The target is fungal calmodulin.

Target sequence: MSKAPTQEQLDEWKEAFSLYDKKGNSTVSSANLGDLLRGLGQNPTQAEVAELVKDTAKSKGVPETQEFDIDFGTFLSILTRPDGFKPAGTSQEFIQGFQVFDKEGDGYISAGELRYVLTNLGEKLTEDEVNELLKEVEVGKDGRINYVDFVTVILSN

Starting binder: MKEEKKKRLFRHLFLALIAFMIVLAKFPRIARRNGKNPKNFEEAIKYLSGEDRKKLIKEIKKFQKRVRKFIKEIKELD

Structure prediction before any mutation:
């Protein structure tokens, strides 16, 4: 039997939800569900996320082949399902995401590539905005981030 | 307290950053499946089709807006 969430849990979940609510209307895109769950320290596989999206689309009567909006009530139902708020898995699953950028296989990625993307594409961030984002991330003199340490520190807190 | 909320906002932003990097990783893989061997992310972007490029730009804009919202929220706590 799932336990009702505490007010502190609800506040944390609303804060995380709001980071993904681009429209400001208390909804998040189904395309961001996996990212949102990971932002709360869960570690779903892509298959688990796909199943959640599929089940949610079915319950709302919308095509699962298209991106759709998830309101907070629906998100809360996902979090409170019997197995929905499991402790985060190992950091290895997150580290595997970074490995595509780690061409040398030494546990580092280029901060410069991230900075390039954020300052040159889309709604370009300023260098100061990127610096604020990376403020707590240790970037070596060679412009590389030890992402194994970064993931480990973030998940352990 | 304001300091505790700032710590939670930073933690959520960094977890979102990790998730964003995972999404970005898909696009160099697309180039490699098409027989290209990009040496960095900038090069991988040049190999993307128009549709994949639009999807990439959409994801970048989503994260950029989230960063700006985070910065605004931190400033409002001060």
């Amino acid at each position: 039997m799932s336990k009702a969430p505490t007010q502190e849990q609800l506040d944390e979940w609303k804060e995380a939800f709001s980071l993904y609510d681009k429209k400001g209307n208390s909804t998040v895109s189904s395309a961001n569900l996996g990212d949102l769950l990971r932002g709360l320290g869960q570690n779903p596989t892509q298959a688990e996320v796909a199943e959640l999206v599929k089940d949610t689309a079915k319950s709302k009567g919308v095509p699962e082949t298209q991106e759709f909006d998830i309101d907070f009530g629906t998100f809360l139902s996902i979090l409170t399902r019997p197995d929905g708020f499991k402790p985060a898995g190992t950091s290895q699953e997150f580290i595997q995401g970074f490995q595509v950028f780690d061409k040398e296989g030494d546990g580092y990625i280029s901060a410069g590539e991230l900075r390039y993307v954020l300052t040159n594409l889309g709604e370009k961030l300023t260098e100061d905005e990127v610096n604020e984002l990376l403020k707590e991330v240790e970037v070596g003199k060679d412009g590389r981030i030890n992402y194994v340490d970064f993931v480990t520190v973030i998940l352990s807190n | 307290m304001k300091e505790e909320k700032k710590k939670r906002l930073f933690r959520h932003l960094f977890l979102a950053l990790i998730a964003f990097m995972i999404v970005l990783a898909k696009f160099p893989r697309i180039a490699r499946r098409n027989g290209k061997n990009p040496k960095n992310f900038e090069e991988a972007i040049k190999y993307l089709s128009g549709e994949d490029r639009k999807k990439l730009i959409k994801e970048i804009k989503k994260f950029q807006k989230r960063v700006r919202k985070f910065i605004k929220e931190i400033k409002e706590l001060d």

All structures and outcomes here come from predictions of the interface, with no affinities measured.

## M21Y

M21Y was predicted to improve binding. Binder Met21, in the first helix, lay against the target's Phe98 and Phe101. Tyrosine kept those partners and also reached target Ile109 and Leu114, suggesting that a broad aromatic ring filled this hydrophobic pocket better than a slender methionine. This mutant became the reference, the design to beat.

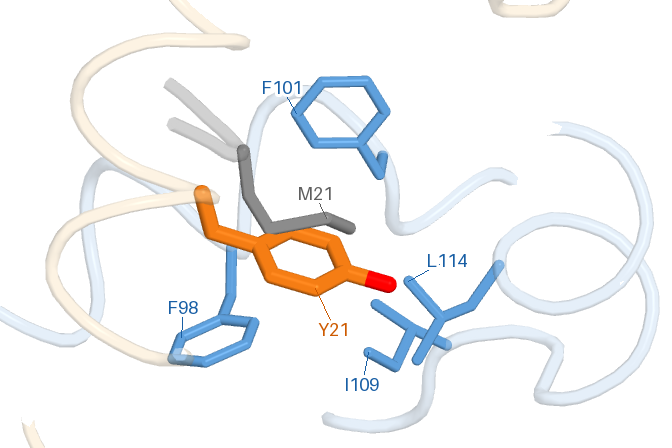
M21Y beside target Phe98, Phe101, Ile109 and Leu114, with the old side chain in gray, the new one in orange and the target's residues in blue. Throughout, dashed lines are the polar contacts of just the one model drawn; the discussion ignores those that don't recur across predictions.

## F41Y

F41Y was predicted to weaken binding and was not kept. In the binder's second helix, either ring sat against target Phe101 and Val117, but the tyrosine mutant lost a backbone hydrogen bond to target Glu113. Binder Pro28 also slipped off target Phe101. The added hydroxyl may have been awkward to accommodate beside this nonpolar surface.

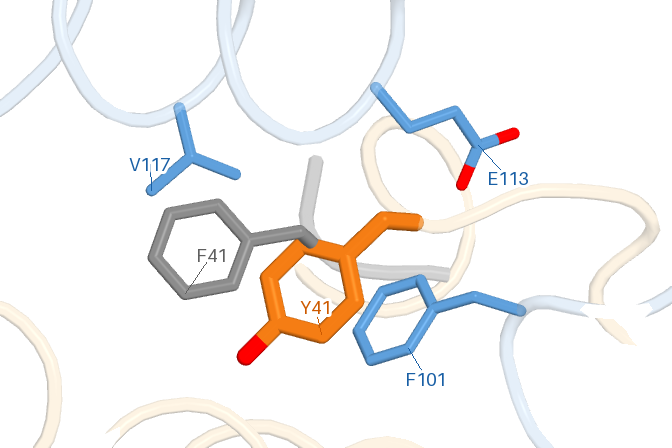
F41Y with target Phe101, Glu113 and Val117.

## L15R + L17Y + E42R

With L15R + L17Y + E42R, the modelled interface deteriorated sharply. Binder Leu15 had rested on target Ile154, which arginine only grazed. Binder Tyr17 retained leucine's contacts with target Leu114 and Phe150, while binder Arg42 stayed against target Tyr116 without glutamate's hydrogen bond. Lost packing and lost hydrogen bonding were both plausible costs, but the swaps could not be judged separately. The reference stood.

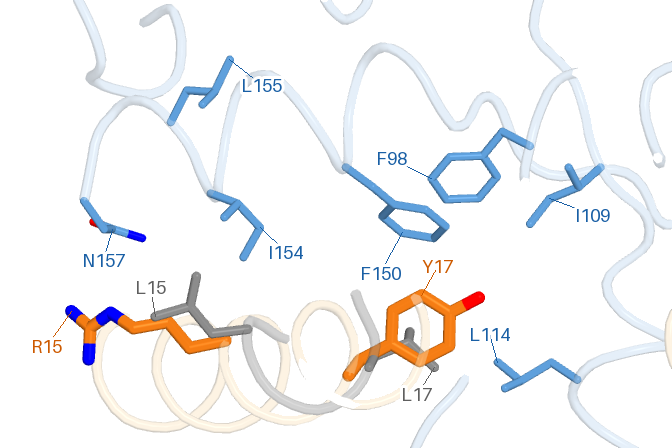
L15R and L17Y among target residues including Leu114, Phe150, Ile154 and Asn157.

## R29I

The R29I mutant was much less likely to bind, by the model, and was dropped. Binder Arg29 had only brushed target Gln96 and Val100, and isoleucine made similarly faint contact with target Gly97. Yet the binder shifted, and its Phe14 came away from target Glu136 and Val137. The sparse contacts at position 29 did not explain so large an effect.

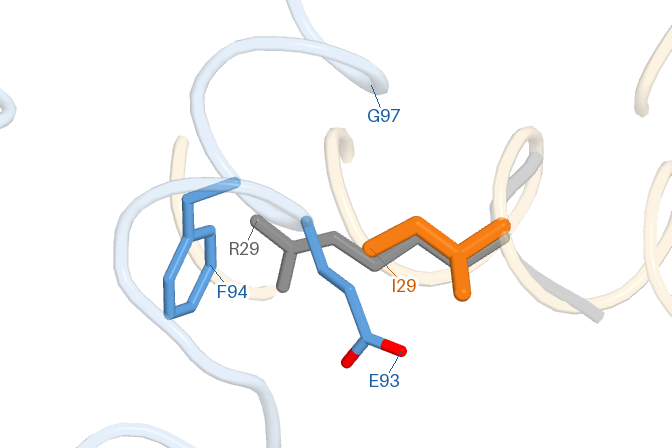
R29I near target Glu93, Phe94 and Gly97, with the old binder superimposed on the new pose.

## F63Q

F63Q left predicted binding about the same, so the reference stayed. Phe63, in the binder's third helix, had leaned on target Leu118 and Leu133, whereas glutamine merely skimmed target Asp35. Elsewhere, binder Ile18 lost target Phe150, but binder Lys5 gained a salt bridge to target Glu15 and binder Leu15 met target Arg38. Such gains may have offset the lost hydrophobic packing.

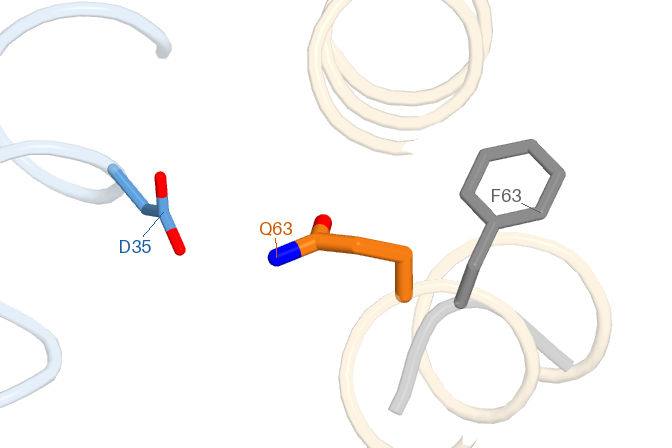
F63Q and target Asp35, with the old binder overlaid on the new pose.

## I60R

I60R was predicted to impair binding severely and was discarded. Binder Ile60 had nestled against target Val117 and Leu121. The model could not place the arginine mutant reliably, so its contacts were unknown. A long, charged side chain was probably a poor match for that greasy patch.

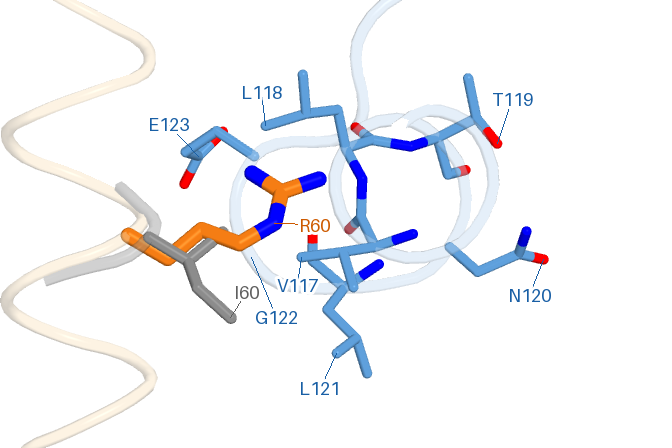
I60R placed on the earlier design's pose, beside the target stretch from Val117 to Glu123.

## L17A + L24T + E42Y

L17A + L24T + E42Y was expected to be a far weaker binder and was not adopted. Alanine at binder position 17 gave up leucine's hold on target Leu114 and Phe150, and threonine at 24 scarcely reached target Phe101, where leucine had sat. Binder Tyr42 still touched target Tyr116 but lacked glutamate's hydrogen bond. Shrinking the leucines likely left hydrophobic surface uncovered, although no swap was tested alone.

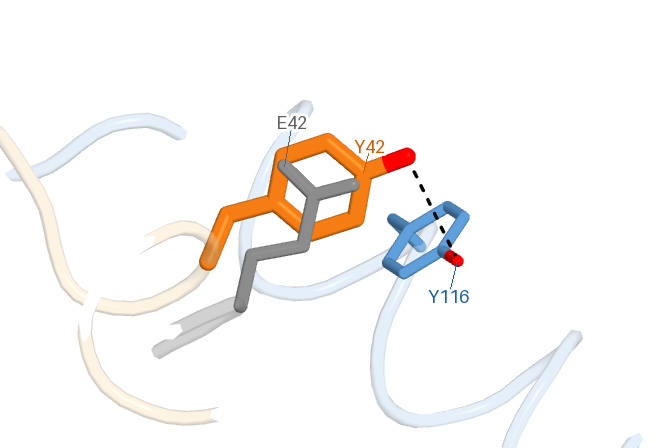
E42Y next to target Tyr116.

## F10Y + I18V + A25L

The model rated F10Y + I18V + A25L much less likely to bind, and the reference was unchanged. Binder Tyr10 stayed on target Glu136, adding contact with target Lys135 and a hydrogen bond to target Glu132. Valine at binder position 18 kept target Phe94 and Ile154 but lost isoleucine's contacts with Phe98, Phe150 and Val151. Leucine at binder position 25 remained by target Gly97 and traded Val100 for Phe101, which binder Leu24 no longer touched. An underfilled pocket at 18, crowding at 25, or both could have outweighed the new hydrogen bond.

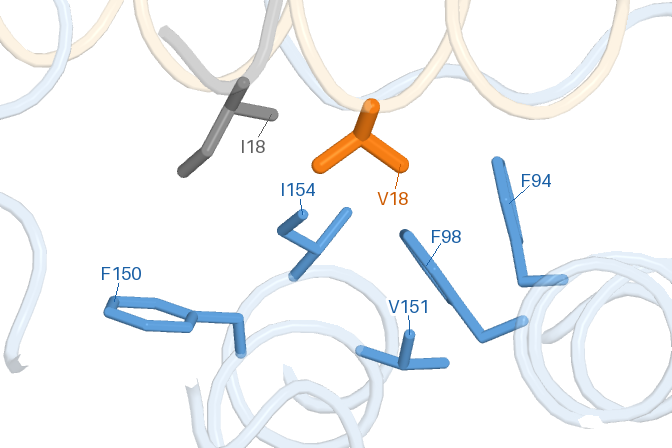
I18V among target Phe94, Phe98, Phe150, Val151 and Ile154.

## I60V + K61H + Q64K

I60V + K61H + Q64K was predicted to weaken binding greatly and was set aside. Binder Val60 still met target Val117 and Leu121, and binder Lys64 preserved glutamine's hydrogen bonds to the backbone of target Leu118, Leu121 and Glu123. Binder His61 largely lost lysine's contact with target Gly122 and Glu123. Nearby, binder Ile57 left target Leu121 and binder Phe63 left target Leu133. The third helix seemed to have settled differently, but the contacts singled out no culprit.

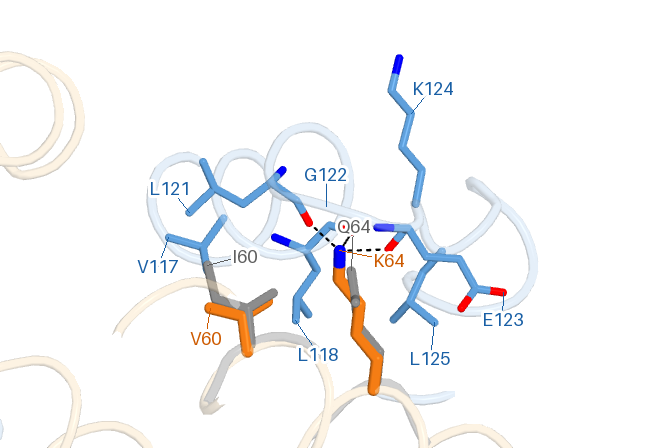
Q64K and I60V along target Val117, Leu118 and Leu121 through Leu125, with the old binder superimposed on the new pose.

## I18M

The modelled interface improved with I18M. At binder position 18, methionine touched the same target residues as isoleucine: Phe94, Phe98, Phe150, Val151 and Ile154. With no new partner to explain the gain, one possibility was that the flexible, unbranched chain fitted this aromatic pocket more comfortably. The mutant, carrying M21Y + I18M, became the reference.

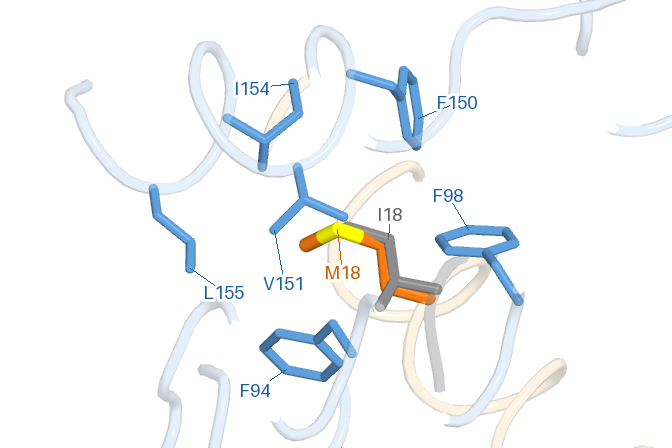
I18M surrounded by target Phe94, Phe98, Phe150, Val151, Ile154 and Leu155, with the old binder overlaid on the new pose.

## L9Y

L9Y made no appreciable difference to predicted binding and was not carried forward. Binder Leu9 had only grazed target Glu15, and tyrosine did little more, brushing target Glu15 and Leu19. The position appeared too peripheral for a larger ring to help.

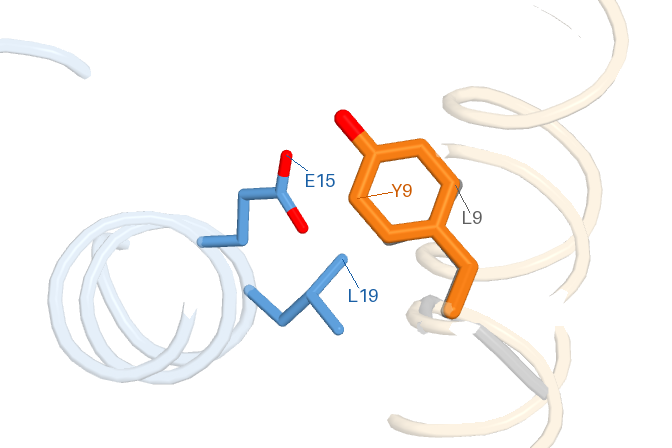
L9Y near target Glu15 and Leu19.

## M1S + F41M + I45R

M1S + F41M + I45R was predicted to strengthen binding. Binder position 1 had no consistent target contact as either residue. Binder Met41 kept phenylalanine's partners, target Phe101 and Val117, but lost the backbone hydrogen bond to target Glu113. Since F41Y had also lost it, that bond was apparently not decisive by itself.

Binder Arg45 settled onto target Leu121, which isoleucine had hardly reached, perhaps using the nonpolar stem of its longer side chain. Binder Phe20 regained contact with target Leu118, while binder Ile57 loosened from Leu121. The credit could not be divided, and all three swaps entered the reference.

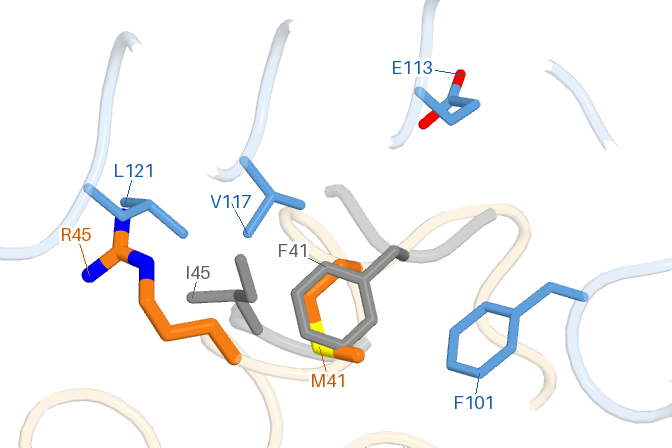
F41M and I45R with target Phe101, Glu113, Val117 and Leu121.

## A25L

On its own, A25L made the modelled interface deteriorate markedly, and it was rejected. Binder Ala25 had sat close against target Gly97 and Val100. Leucine added target Phe101, but the pose moved: binder Arg11 lost its hydrogen bonds to the backbone of target Ile154 and Asn157, and binder Leu17 left target Phe150. A glycine lets a neighboring helix approach closely, and leucine probably took up too much room there. This could also have contributed to the result for F10Y + I18V + A25L.

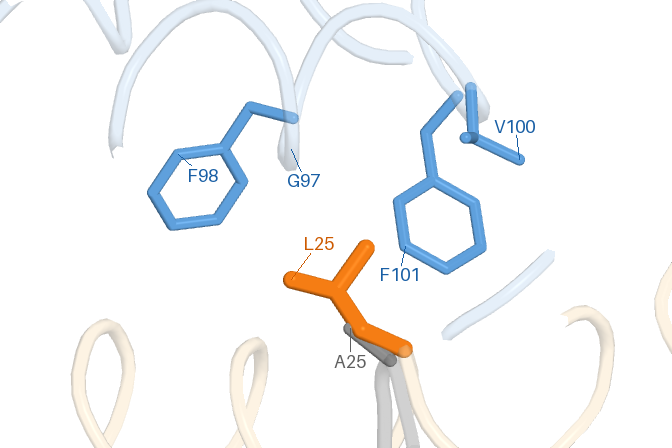
A25L against target Gly97, Phe98, Val100 and Phe101, with the old binder superimposed on the new pose.

## R45G

The R45G mutant was expected to be a weaker binder, so arginine stayed. Glycine removed binder position 45's contact with target Leu121, and a new contact between binder Lys61 and target Glu123 did not compensate. This suggested that the arginine was useful, although glycine might also have destabilized the second helix.

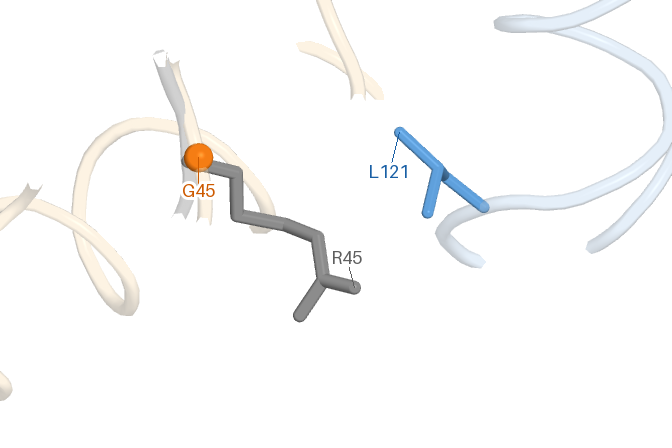
R45G beside target Leu121.

## I57M

I57M was predicted to impair binding and was not retained. Binder Ile57 lay just at the edge of target Leu121 and Gly122, and methionine made firmer contact with Leu121. Farther along the helix, binder Lys61 gained contact with target Glu123, while binder Arg68 lost its packing against target Glu129. That loss may have mattered, but the contacts offered no clear explanation.

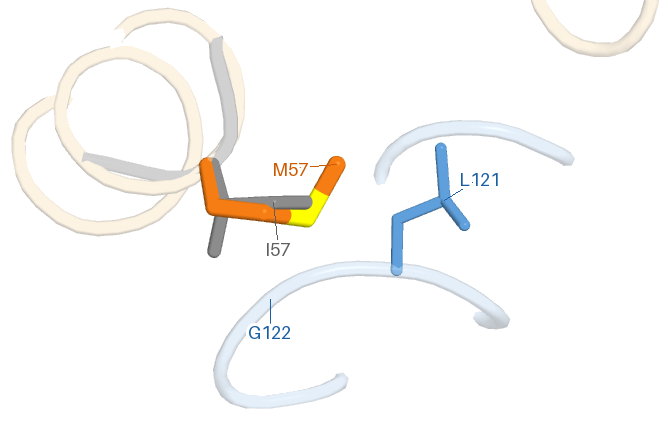
I57M near target Leu121 and Gly122, with the old binder overlaid on the new pose.

## F14I + P28F + R29M

By the model, F14I + P28F + R29M was less likely to bind, and the reference held. Isoleucine at binder position 14 kept target Phe150 and Ile154 but fell short of Glu136 and Val137, which phenylalanine had covered. Binder Phe28 touched target Val100 and Phe101 just as proline had, and binder Met29 remained marginal. Reduced coverage at 14 was a plausible cause, though the other swaps could not be excluded.

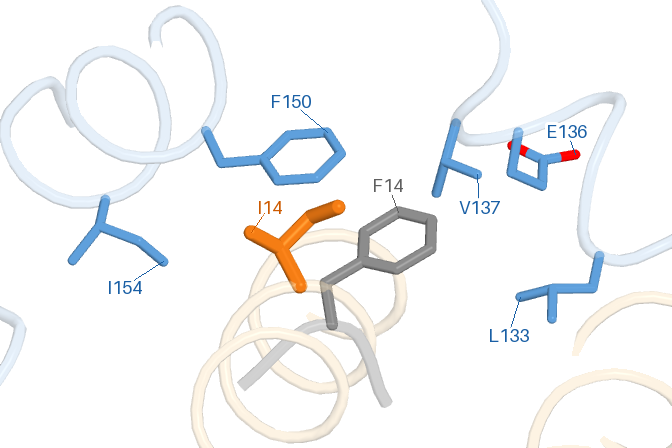
F14I among target Leu133, Glu136, Val137, Phe150 and Ile154.

## R11Q

With R11Q, predicted binding was essentially unchanged, and the reference was kept. Binder Arg11 had hydrogen-bonded to the backbone of target Ile154 and Asn157 and also rested against Asn157. Glutamine retained only the bond to Asn157, suggesting that a neutral hydrogen-bond donor was enough here.

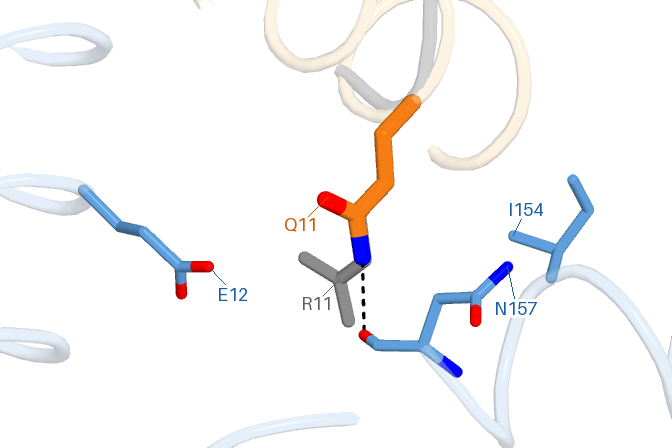
R11Q with target Glu12, Ile154 and Asn157, with the old binder superimposed on the new pose.

## What the predictions favored

The best design carried M1S + I18M + M21Y + F41M + I45R. Its interface was modelled with confidence, and it was expected to be a much stronger binder than the starting design.

Final binder: SKEEKKKRLFRHLFLALMAFYIVLAKFPRIARRNGKNPKNMEEARKYLSGEDRKKLIKEIKKFQKRVRKFIKEIKELD

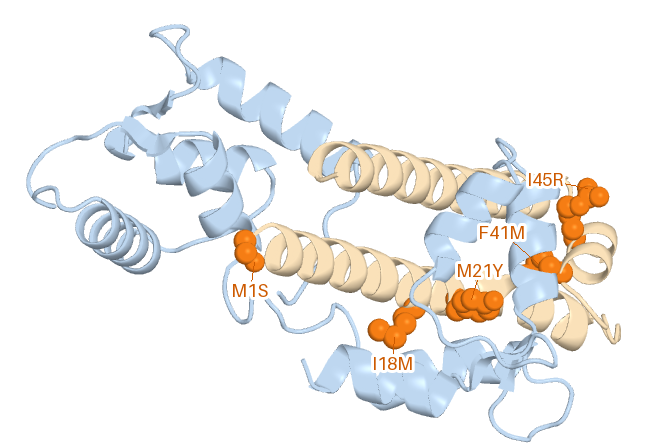
The final complex, with the target in pale blue, the binder in pale orange and side chains that differ from the start as orange spheres.

The predictions favored a hydrophobic first helix fitted closely to calmodulin's C-terminal lobe. The clearest gains came from a flexible methionine at binder position 18, among target Phe94, Phe98 and Phe150, and a tyrosine at 21, spanning target Phe98, Phe101, Ile109 and Leu114. Binder Phe14, Leu15, Leu17 and Leu24 supplied the surrounding nonpolar bulk, though they were changed only in combinations. Position 25, facing target Gly97, favored a small alanine.

Around target Val117 and Leu121, the preferred set was nonpolar Met41 and Ile60 with a long Arg45 on the binder. The best design also kept hydrogen bonds from binder Glu42 to target Tyr116 and from binder Gln64 to the target backbone, plus a salt bridge between binder Arg68 and target Glu129, although none was tested alone. Binder positions 9, 11 and 63 each tolerated the swap tried there.

On the binder, the predictions argued against bulk at 25, arginine at 60, tyrosine at 41, glycine at 45 and combinations that shrank the first helix's hydrophobic side chains. They also disfavored isoleucine at 29 and methionine at 57, so even lightly contacting positions were not free to change.